Interviewer: The target is D,D-heptose 1,7-bisphosphate phosphatase, a bacterial protein, and the binder is a small helical protein.
Target sequence: MKKQREILKTLNIDKTWTLFLDRDGVINRKIDGDYVRNWQQFEFLPKVLEALEILNNIFGKIIIVTNQRGIGRGLMTEKDLLDIHSNVLNILSDKKIKIDKIYYCPHDYEKEDCICRKPKIGMALQAKKDFPDIDFKKSIMVGDSISDIEFGNNASMISILIDESNSDIKSLYEFAILIKNKT
Starting binder sequence: RSEEEEQAFFDAFAAYYNAFLEGGNSEEFKKIFDANEAIEFFEEYHGDYDSPEELFEAFLESERKKR

Folding the sequences together gives this model.
């Protein structure tokens, strides 16, 4: 389906735009039936660092929004997650890639209600509170799942699905190349 | 308000917004209300209200009057 590529061609993306990214399946490889619980289990997907370098030069802000139900299930701790993210940010900093903030939902929806688990938009609302210059109508949400698309739509962002089989954009790197080549 | 109290106030306001968005008429909601304006209203007016519910109702009324 080529509809997403056509939408992207119409956009004049610059430093006033914000990029929202899912983590699992966009930045790092998912673990089938499980969670990335520690740094040793975290693996960047192919060419993600190259993609982030490109995107960081184009977008004014890059925000990560990730559902992390493993915490609420007691399978990992918040400290475990923060350790993973510290390692990610150190690697990105060495390449001069800035992630403005990582938001996560730690809740187990079987135990409690929350507003932060995608497709609910609590993490997007918090991001705009923290960064008042964010304009959702100048924002793109990139994810690999329907809940990411619904999250972006619910927040009035442009939603982009990346997927090997069911999308005309197959990876974050492919997305980055499309954005870069619009000049 | 302390930072902790403001965050709790914001969380409750955001919960009203998410619940309203989920109320089955999200397409119609998006035509009238948008998340940018909701957060801008919170930042401008939260100090004028004692309850997040009253703030959210004021936001809805403000947006309806624009159209």
């Amino acid at each position: 389906m080529k509809k997403q590529r056509e939408i992207l061609k119409t956009l004049n993306i610059d430093k006033t735009w914000t990029l929202f990214l899912d983590r699992d399946g966009v930045i790092n490889r998912k673990i089938d039936g499980d969670y990335v619980r520690n740094w040793q289990q975290f693996e960047f997907l192919p060419k993600v660092l190259e993609a982030l370098e490109i995107l960081n030069n184009i977008f004014g802000k890059i925000i990560i929004v990730t559902n992390q139900r493993g915490i609420g299930r007691g399978l990992m701790t918040e400290k475990d997650l923060l350790d993973i993210h510290s390692n990610v940010l150190n690697i990105l900093s060495d390449k001069k890639i800035k992630i403005d903030k990582i938001y996560y939902c730690p809740h187990d929806y079987e135990k409690e209600d929350c507003i932060c688990r995608k497709p609910k938009i609590g993490m997007a609302l918090q991001a705009k509170k923290d960064f008042p210059d964010i304009d959702f109508k100048k924002s793109i949400m990139v994810g690999d799942s329907i809940s990411d698309i619904e999250f972006g739509n619910n927040a009035s962002m442009i939603s982009i699905l990346i997927d090997e089989s069911n999308s005309d954009i197959k990876s974050l790197y492919e997305f980055a190349i499309l954005i870069k080549n619009k000049t | 308000r302390s930072e902790e109290e403001e965050q709790a106030f914001f969380d409750a306001f955001a919960a009203y917004y998410n619940a309203f968005l989920e109320g089955g008429n999200s397409e119609e909601f998006k035509k009238i209300f948008d998340a940018n304006e909701a957060i801008e209203f919170f930042e401008e007016y939260h100090g004028d209200y004692d309850s997040p519910e009253e703030l959210f109702e004021a936001f809805l009324e403000s947006e309806r009057k624009k159209r």
Nothing here is measured in a lab: the structures are computed, and each effect is called from how a structure prediction model rates the interface.
The first step makes N36V, E40N and E43K together, all in the binder's third helix. Would it be possible to tell me how predicted binding shifts, if at all?

Designer: It shifts sharply downward in the predictions, so the starting design stays the best design so far. There, Asn36 packs against the target's Lys128, Asp135 and Phe136, and hydrogen-bonds to Asp135 and to the backbone of Phe136. Glu40 and Glu43 form salt bridges with the target's Lys128 and Lys129. With the edits, no binding pose can be trusted. Lys43 probably hurts by bringing positive charge toward Lys129, but the edits came together, so the blame can't be divided.

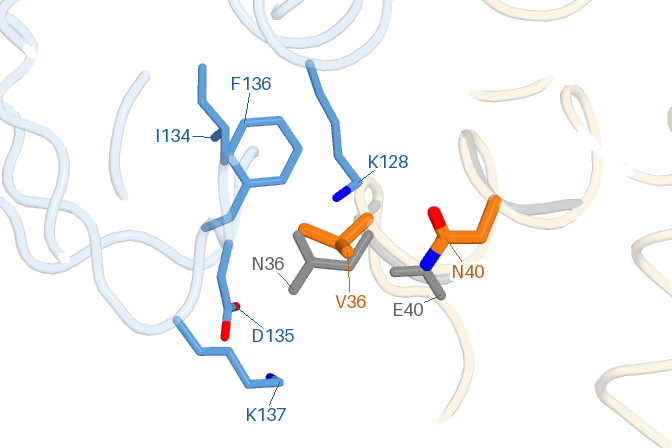
N36V and E40N near the target's Lys128, Asp135 and Phe136, with the old side chains in gray, the new ones in orange and the target's residues in blue. Throughout, dashed lines are the polar contacts of just the one model drawn; the discussion ignores those that don't recur across predictions.

Interviewer: The next step combines E22K in helix 1, D34P in the loop before helix 3, and N36D in helix 3. I'm tempted to drop the set from the panel. Would that mean missing a better binder?

Designer: No, drop it; predicted binding declines steeply. In the best design so far, Glu22 lies against the target's Lys120, Asp34 only grazes Lys137, and Asn36 holds its place by Asp135 and Phe136. The edited binder gets no reliable placement. One likely problem is Lys22, which would face Lys120 with the same charge, though this step can't separate it from the other edits.

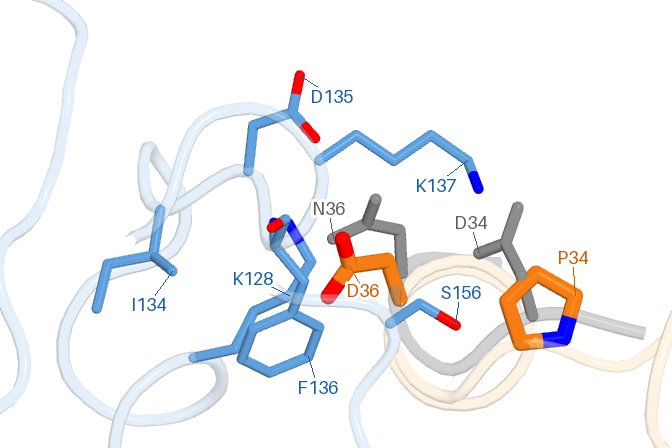
N36D and D34P beside the target's Lys128, Asp135, Phe136 and Lys137.

Interviewer: Now Q7T and A15S in helix 1, with I39L in helix 3. Is this variant a poorer binder of the target than the best design so far?

Designer: Yes, a much poorer binder, as predicted. Before the edits, Gln7 hydrogen-bonds to the target's Gln126, Ala15 sits at the edge of Ile115, and Ile39 packs against Leu125 and Lys128. Afterward, the model can't settle on a pose. Thr7 is shorter than glutamine and may not reach Gln126, but any of the edits could contribute.

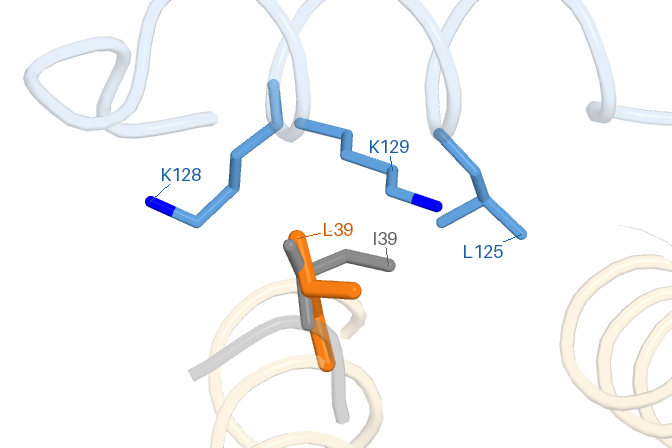
I39L facing the target's Leu125, Lys128 and Lys129.

Interviewer: E6A and E22D in helix 1 come with F42I in helix 3. How does predicted binding shift, if at all?

Designer: It shifts far downward, and nothing is carried forward. Glu6 forms a salt bridge with the target's Lys129, Phe42 packs against that same lysine, and Glu22 rests on Lys120. None of these contacts can be confirmed in the variant, which has no dependable pose. Ala6 has no charge to offer Lys129, a plausible part of the loss. Asp22 does keep its negative charge, so charge alone may not tell the whole story.

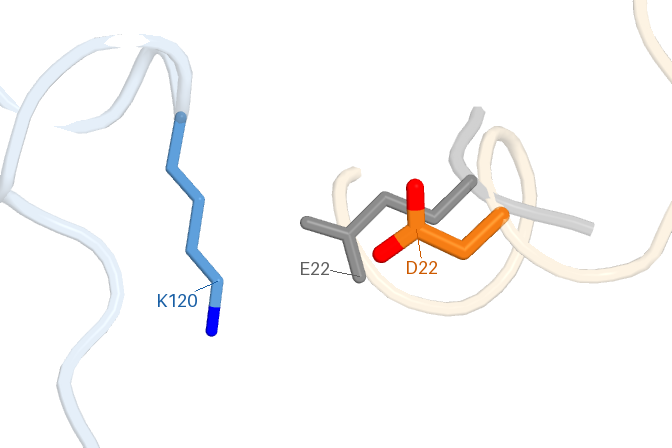
E22D near the target's Lys120.

Interviewer: E40D is a single edit in helix 3. Should I drop it, or would that mean missing a better binder?

Designer: You'd miss no improvement; it is predicted to bind about the same. Glu40 both packs against the target's Lys128 and forms a salt bridge with it. Asp40 gives up the packing and keeps the salt bridge. The preserved negative charge probably explains why so little changes. The best design so far still carries Glu40.

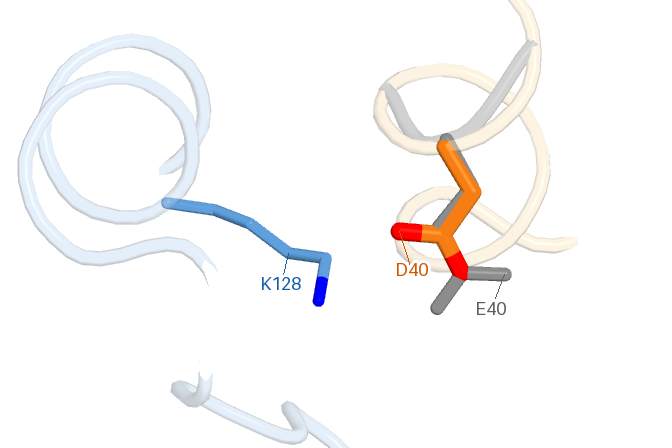
E40D at the target's Lys128.

Interviewer: This step makes F10V and E22T in helix 1, and E40K in helix 3. Is the variant a poorer binder than the best design so far?

Designer: Yes, by a wide margin in the predictions. Phe10 packs across the target's Leu125, Gln126 and Lys129, while Glu22 and Glu40 meet Lys120 and Lys128. The variant yields no believable pose. Thr22 and Lys40 both remove negative charge that faces a target lysine, which likely hurts, but the smaller Val10 is an equally open suspect.

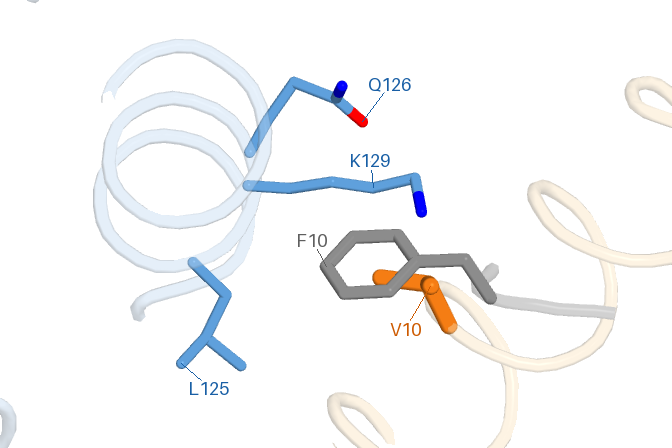
F10V against the target's Leu125, Gln126 and Lys129.

Interviewer: Next is N18S, alone in helix 1. Would it be possible to tell me how predicted binding shifts, if at all?

Designer: It shifts upward, so Ser18 is carried forward and this becomes the best design so far. Asn18 uses its side chain to hydrogen-bond to the backbone of the target's Ile121. Ser18 loses that bond and packs against Ile115 instead. Perhaps the smaller side chain simply suits this spot better. Because the edit stands alone, the predicted gain belongs to it.

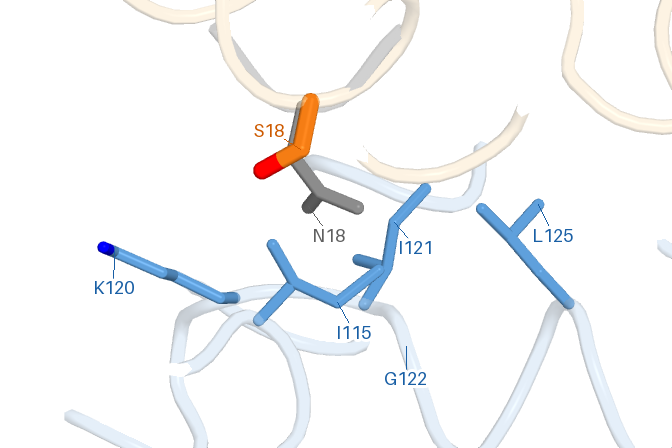
N18S near the target's Ile115, Lys120 and Ile121.

Interviewer: On that background come L21M in helix 1, S26P in helix 2 and E40D in helix 3. I'm tempted to drop this one. Would I be missing a better binder?

Designer: No, drop it; predicted binding falls badly. Leu21 packs against the target's Ile121, Ser26 has no steady target contact, and Glu40 holds Lys128. After the edits the pose is lost. E40D made little difference alone on the starting design, so it is a weaker suspect. Proline restricts the backbone, and Pro26 may disturb the binder's own fold, but the contacts can't confirm that.

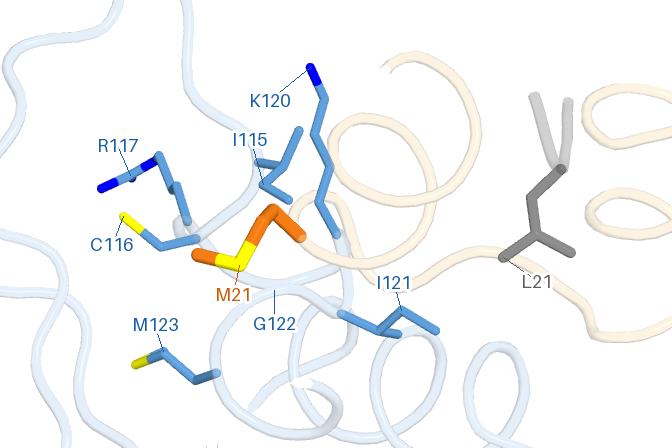
L21M near the target's Lys120, Ile121 and Gly122.

Interviewer: What about Y17W and E22R in helix 1, with F42I in helix 3? Is that a poorer binder than the best design so far?

Designer: Yes, it is predicted to be far poorer. In the current best, Tyr17 sits lightly by the target's Ile121 and Leu125, and Phe42 is only marginally in touch with Lys129. Glu22 makes the firmer contact, a salt bridge with Lys120. The edited version has no trustworthy pose. Arg22 would set positive charge against Lys120, a likely handicap, though the step doesn't isolate it.

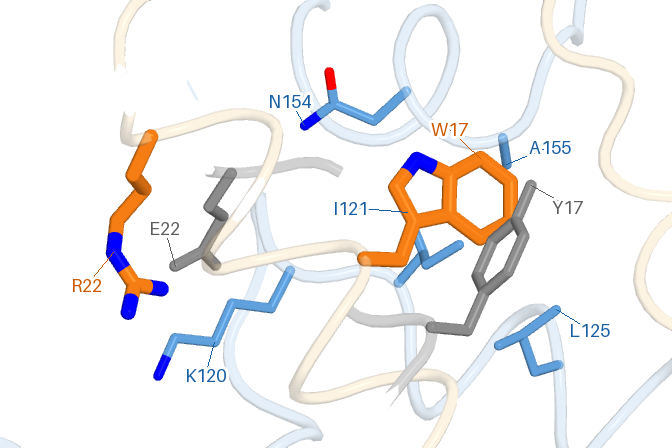
Y17W and E22R around the target's Lys120, Ile121 and Leu125.

Interviewer: This step has A14V and S18D in helix 1, plus E61A in helix 4. How does predicted binding shift, if at all?

Designer: It shifts downward, plainly but without losing the pose. Val14 packs on the target's Ile115 and Leu125, which Ala14 only brushed. Asp18 moves from Ile115 to Lys120, and position 61 has no steady target contact before or after. Elsewhere, Asp11 gains packing on Ile115, and Ala35 on Ala155. Against that, Glu22 loses its salt bridge with Lys120, Asp34 loses its own with Lys137, and Glu40 no longer packs on Lys128. Those lost charge pairings may outweigh the new packing. The best design so far keeps Ala14, Ser18 and Glu61.

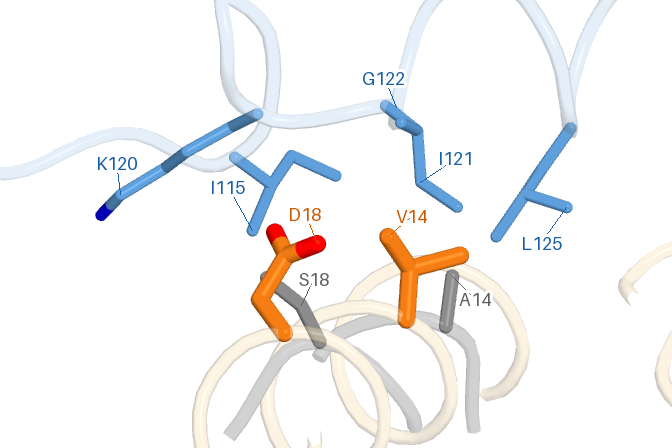
A14V and S18D near the target's Ile115, Lys120 and Leu125.

Interviewer: A14Q and E22R in helix 1 now join N36D in helix 3. Should this stay on the panel, or can I drop it without missing a better binder?

Designer: Drop it; the predictions put it far behind. Ala14 touches the target's Ile115 and Leu125 only lightly, Glu22 pairs with Lys120, and Asn36 is bonded to Asp135 and the backbone of Phe136. With all three replaced, no pose stands out as credible. Arg22 again swaps attraction to Lys120 for likely repulsion, but Gln14 and Asp36 changed too.

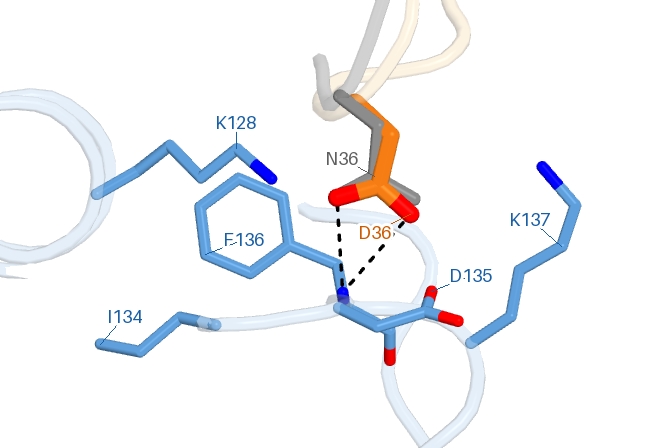
N36D by the target's Lys128, Asp135 and Phe136.

Interviewer: The next step stays in helix 3: N36D, I39V and H46W. Is it a poorer binder than the best design so far?

Designer: No, an equivalent binder, as far as the predictions show. Asp36 keeps Asn36's packing on the target's Lys128, Asp135 and Phe136, and its bond to the Phe136 backbone. It gains a salt bridge with Lys128 but sits close to Asp135, which has the same charge. Those effects may roughly cancel. Val39 packs on Leu125 and Lys128 just as Ile39 did, and position 46 has no steady target contact either way. Elsewhere, Glu6 adds packing on Lys129 while Leu21 loses its packing on Ile121. None of the edits is carried forward.

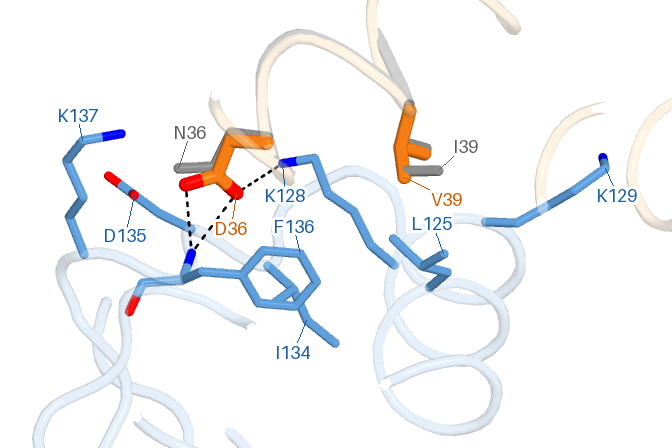
N36D and I39V among the target's Leu125, Lys128, Asp135 and Phe136.

Interviewer: Q7T and A14W in helix 1 are paired with E40Y in helix 3. How does predicted binding shift, if at all?

Designer: It shifts steeply downward. Gln7's hydrogen bond to the target's Gln126 and Glu40's salt bridge with Lys128 are both in the best design so far, and neither can be relied on here because the pose dissolves. Tyr40 has no negative charge to pair with Lys128, a reasonable partial explanation. The bulky Trp14 and the shorter Thr7 remain possible causes as well.

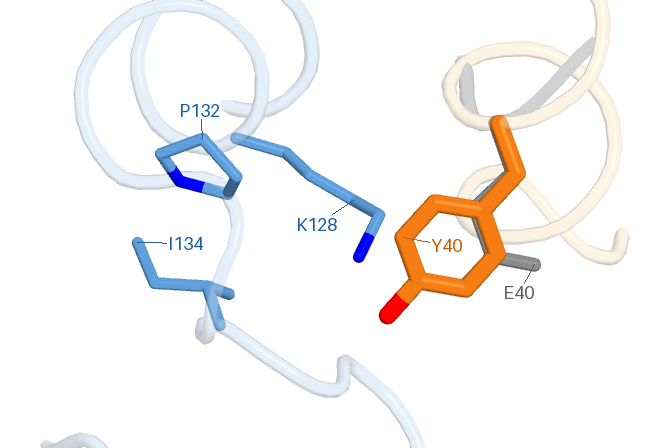
E40Y near the target's Lys128, Pro132 and Ile134.

Interviewer: F10W is a lone edit in helix 1. I'm tempted to drop it. Would that mean missing a better binder?

Designer: No, drop it; predicted binding declines heavily. Phe10 packs on the target's Leu125, Gln126 and Lys129, and with Trp10 there is no confident placement at all. Tryptophan is aromatic too, but larger, so it may be too big for this site. With nothing else changed, the predicted loss traces to this edit.

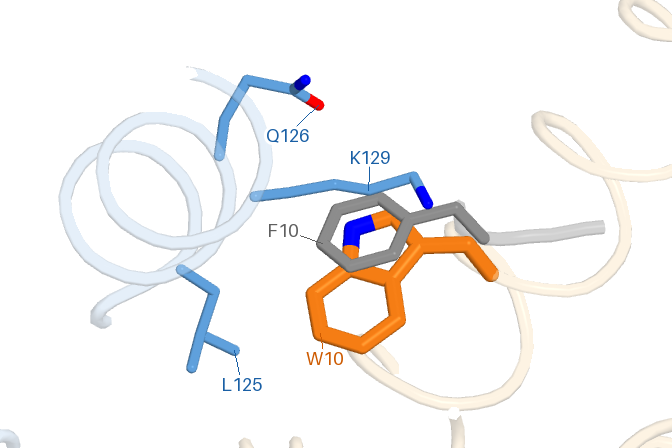
F10W at the target's Leu125, Gln126 and Lys129.

Interviewer: At the same position, is F10I a poorer binder than the best design so far?

Designer: Yes, a far poorer one in the predictions. Phe10's packing on the target's Leu125, Gln126 and Lys129 is again replaced by an uncertain pose. Isoleucine is greasy but has no aromatic ring, and that may be what is missing. This too is a single edit, so the predicted loss is its own, and Phe10 stays.

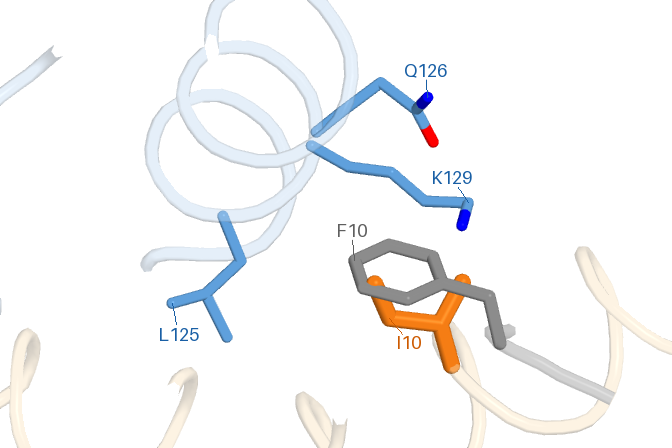
F10I at the target's Leu125, Gln126 and Lys129.

Interviewer: Now I39V, E40D and E43L, all in helix 3. How does predicted binding shift, if at all?

Designer: It shifts upward, and all three edits are carried forward into the new best design so far. Val39 retains Ile39's packing on the target's Leu125 and Lys128. Asp40 keeps the salt bridge with Lys128 but not the packing. The clearest change is at position 43, where Glu43's salt bridge with Lys129 gives way to Leu43 packing on Pro132. A nonpolar side chain plausibly suits that proline, though the gain belongs to the set, since E43L isn't tested alone.

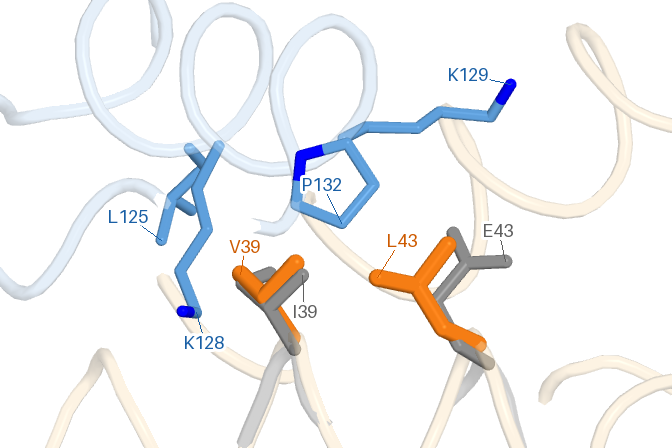
I39V and E43L by the target's Leu125, Lys128, Lys129 and Pro132.

Interviewer: L21M comes back, this time by itself in helix 1. Would dropping it mean missing a better binder?

Designer: No, it is predicted to bind about the same. In this background Leu21 barely reaches the target's Ile121 and Asn154, and Met21 has no steady contact with the target. With so little contact to lose, a small effect makes sense. The best design so far keeps Leu21.

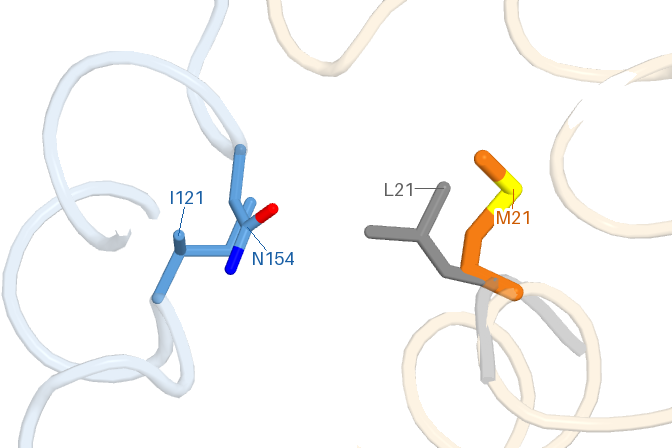
L21M near the target's Ile121 and Asn154.

Interviewer: The next step takes L21M in helix 1, D34P in the loop before helix 3, and H46W in helix 3. Is this a poorer binder than the best design so far?

Designer: No, it is predicted to be a better binder, and all three edits are carried forward. Yet the edited positions don't show why. Met21 and Trp46 make no steady target contact, and Pro34 gives up Asp34's salt bridge with the target's Lys137. The gains are elsewhere: Gln7 hydrogen-bonds to Lys129, Glu37 forms a salt bridge with Lys137, and Leu43 adds packing on Lys129. Glu37 may make up for the charge lost at position 34. L21M did little alone, but D34P and H46W aren't separated, so the credit stays shared.

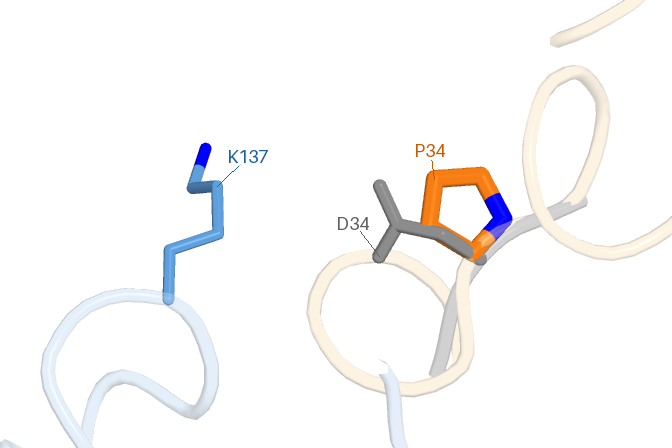
D34P near the target's Lys137.

Interviewer: Which design comes out on top overall, and what does it carry?

Designer: It is the one from that step, with N18S, L21M, D34P, I39V, E40D, E43L and H46W. It is predicted to bind far better than the starting design, with a confident computed interface. Whether it binds in reality is unknown.
Final binder sequence: RSEEEEQAFFDAFAAYYSAFMEGGNSEEFKKIFPANEAVDFFLEYWGDYDSPEELFEAFLESERKKR

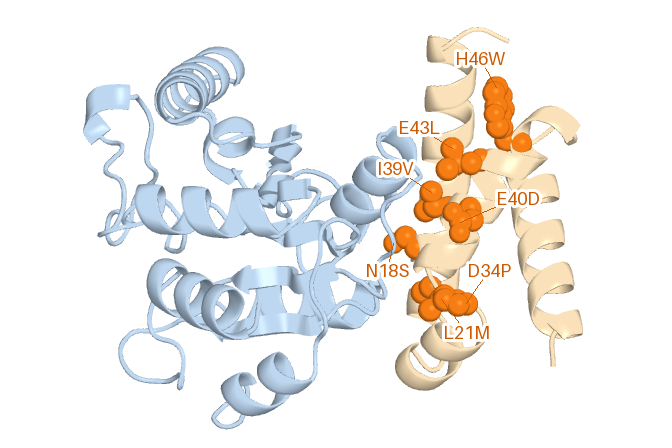
The whole final complex, with the target in pale blue, the binder in pale orange and the side chains that differ from the start as orange spheres.

Interviewer: So what does this target want from a binder?

Designer: The predictions favor an aromatic anchor ringed by negative charge. Phe10 is the clearest case: tryptophan and isoleucine each fail there alone, and valine fails in company. Keep phenylalanine, against the target's Leu125, Gln126 and Lys129.

Around it, the target presents lysines, so acidic side chains suit Glu6, Glu22, Glu37 and position 40. At 40, aspartate does as well as glutamate, while asparagine, lysine and tyrosine appear only in failed sets. Every set that changes Glu22 fails, even the one with aspartate, so glutamate is the safe choice, though no edit there is tested alone. Avoid placing positive charge opposite these lysines.

Position 36 needs a polar side chain that can bond to the Phe136 backbone. Asparagine serves, and aspartate is tolerated in one set. Gln7 and Phe42 are best left alone, since their replacements appear only in failed sets.

Smaller or greasier side chains suit a few spots. Serine at 18 is a predicted gain by itself. Valine at 39 keeps the packing on Leu125 and Lys128, and leucine at 43 reaches Pro132 and Lys129 in a set that improves. Position 21 tolerates methionine. Proline at 34 belongs to the best design but also to a failed set, so its value depends on company or remains unproven, and proline at 26 appears only in a failure.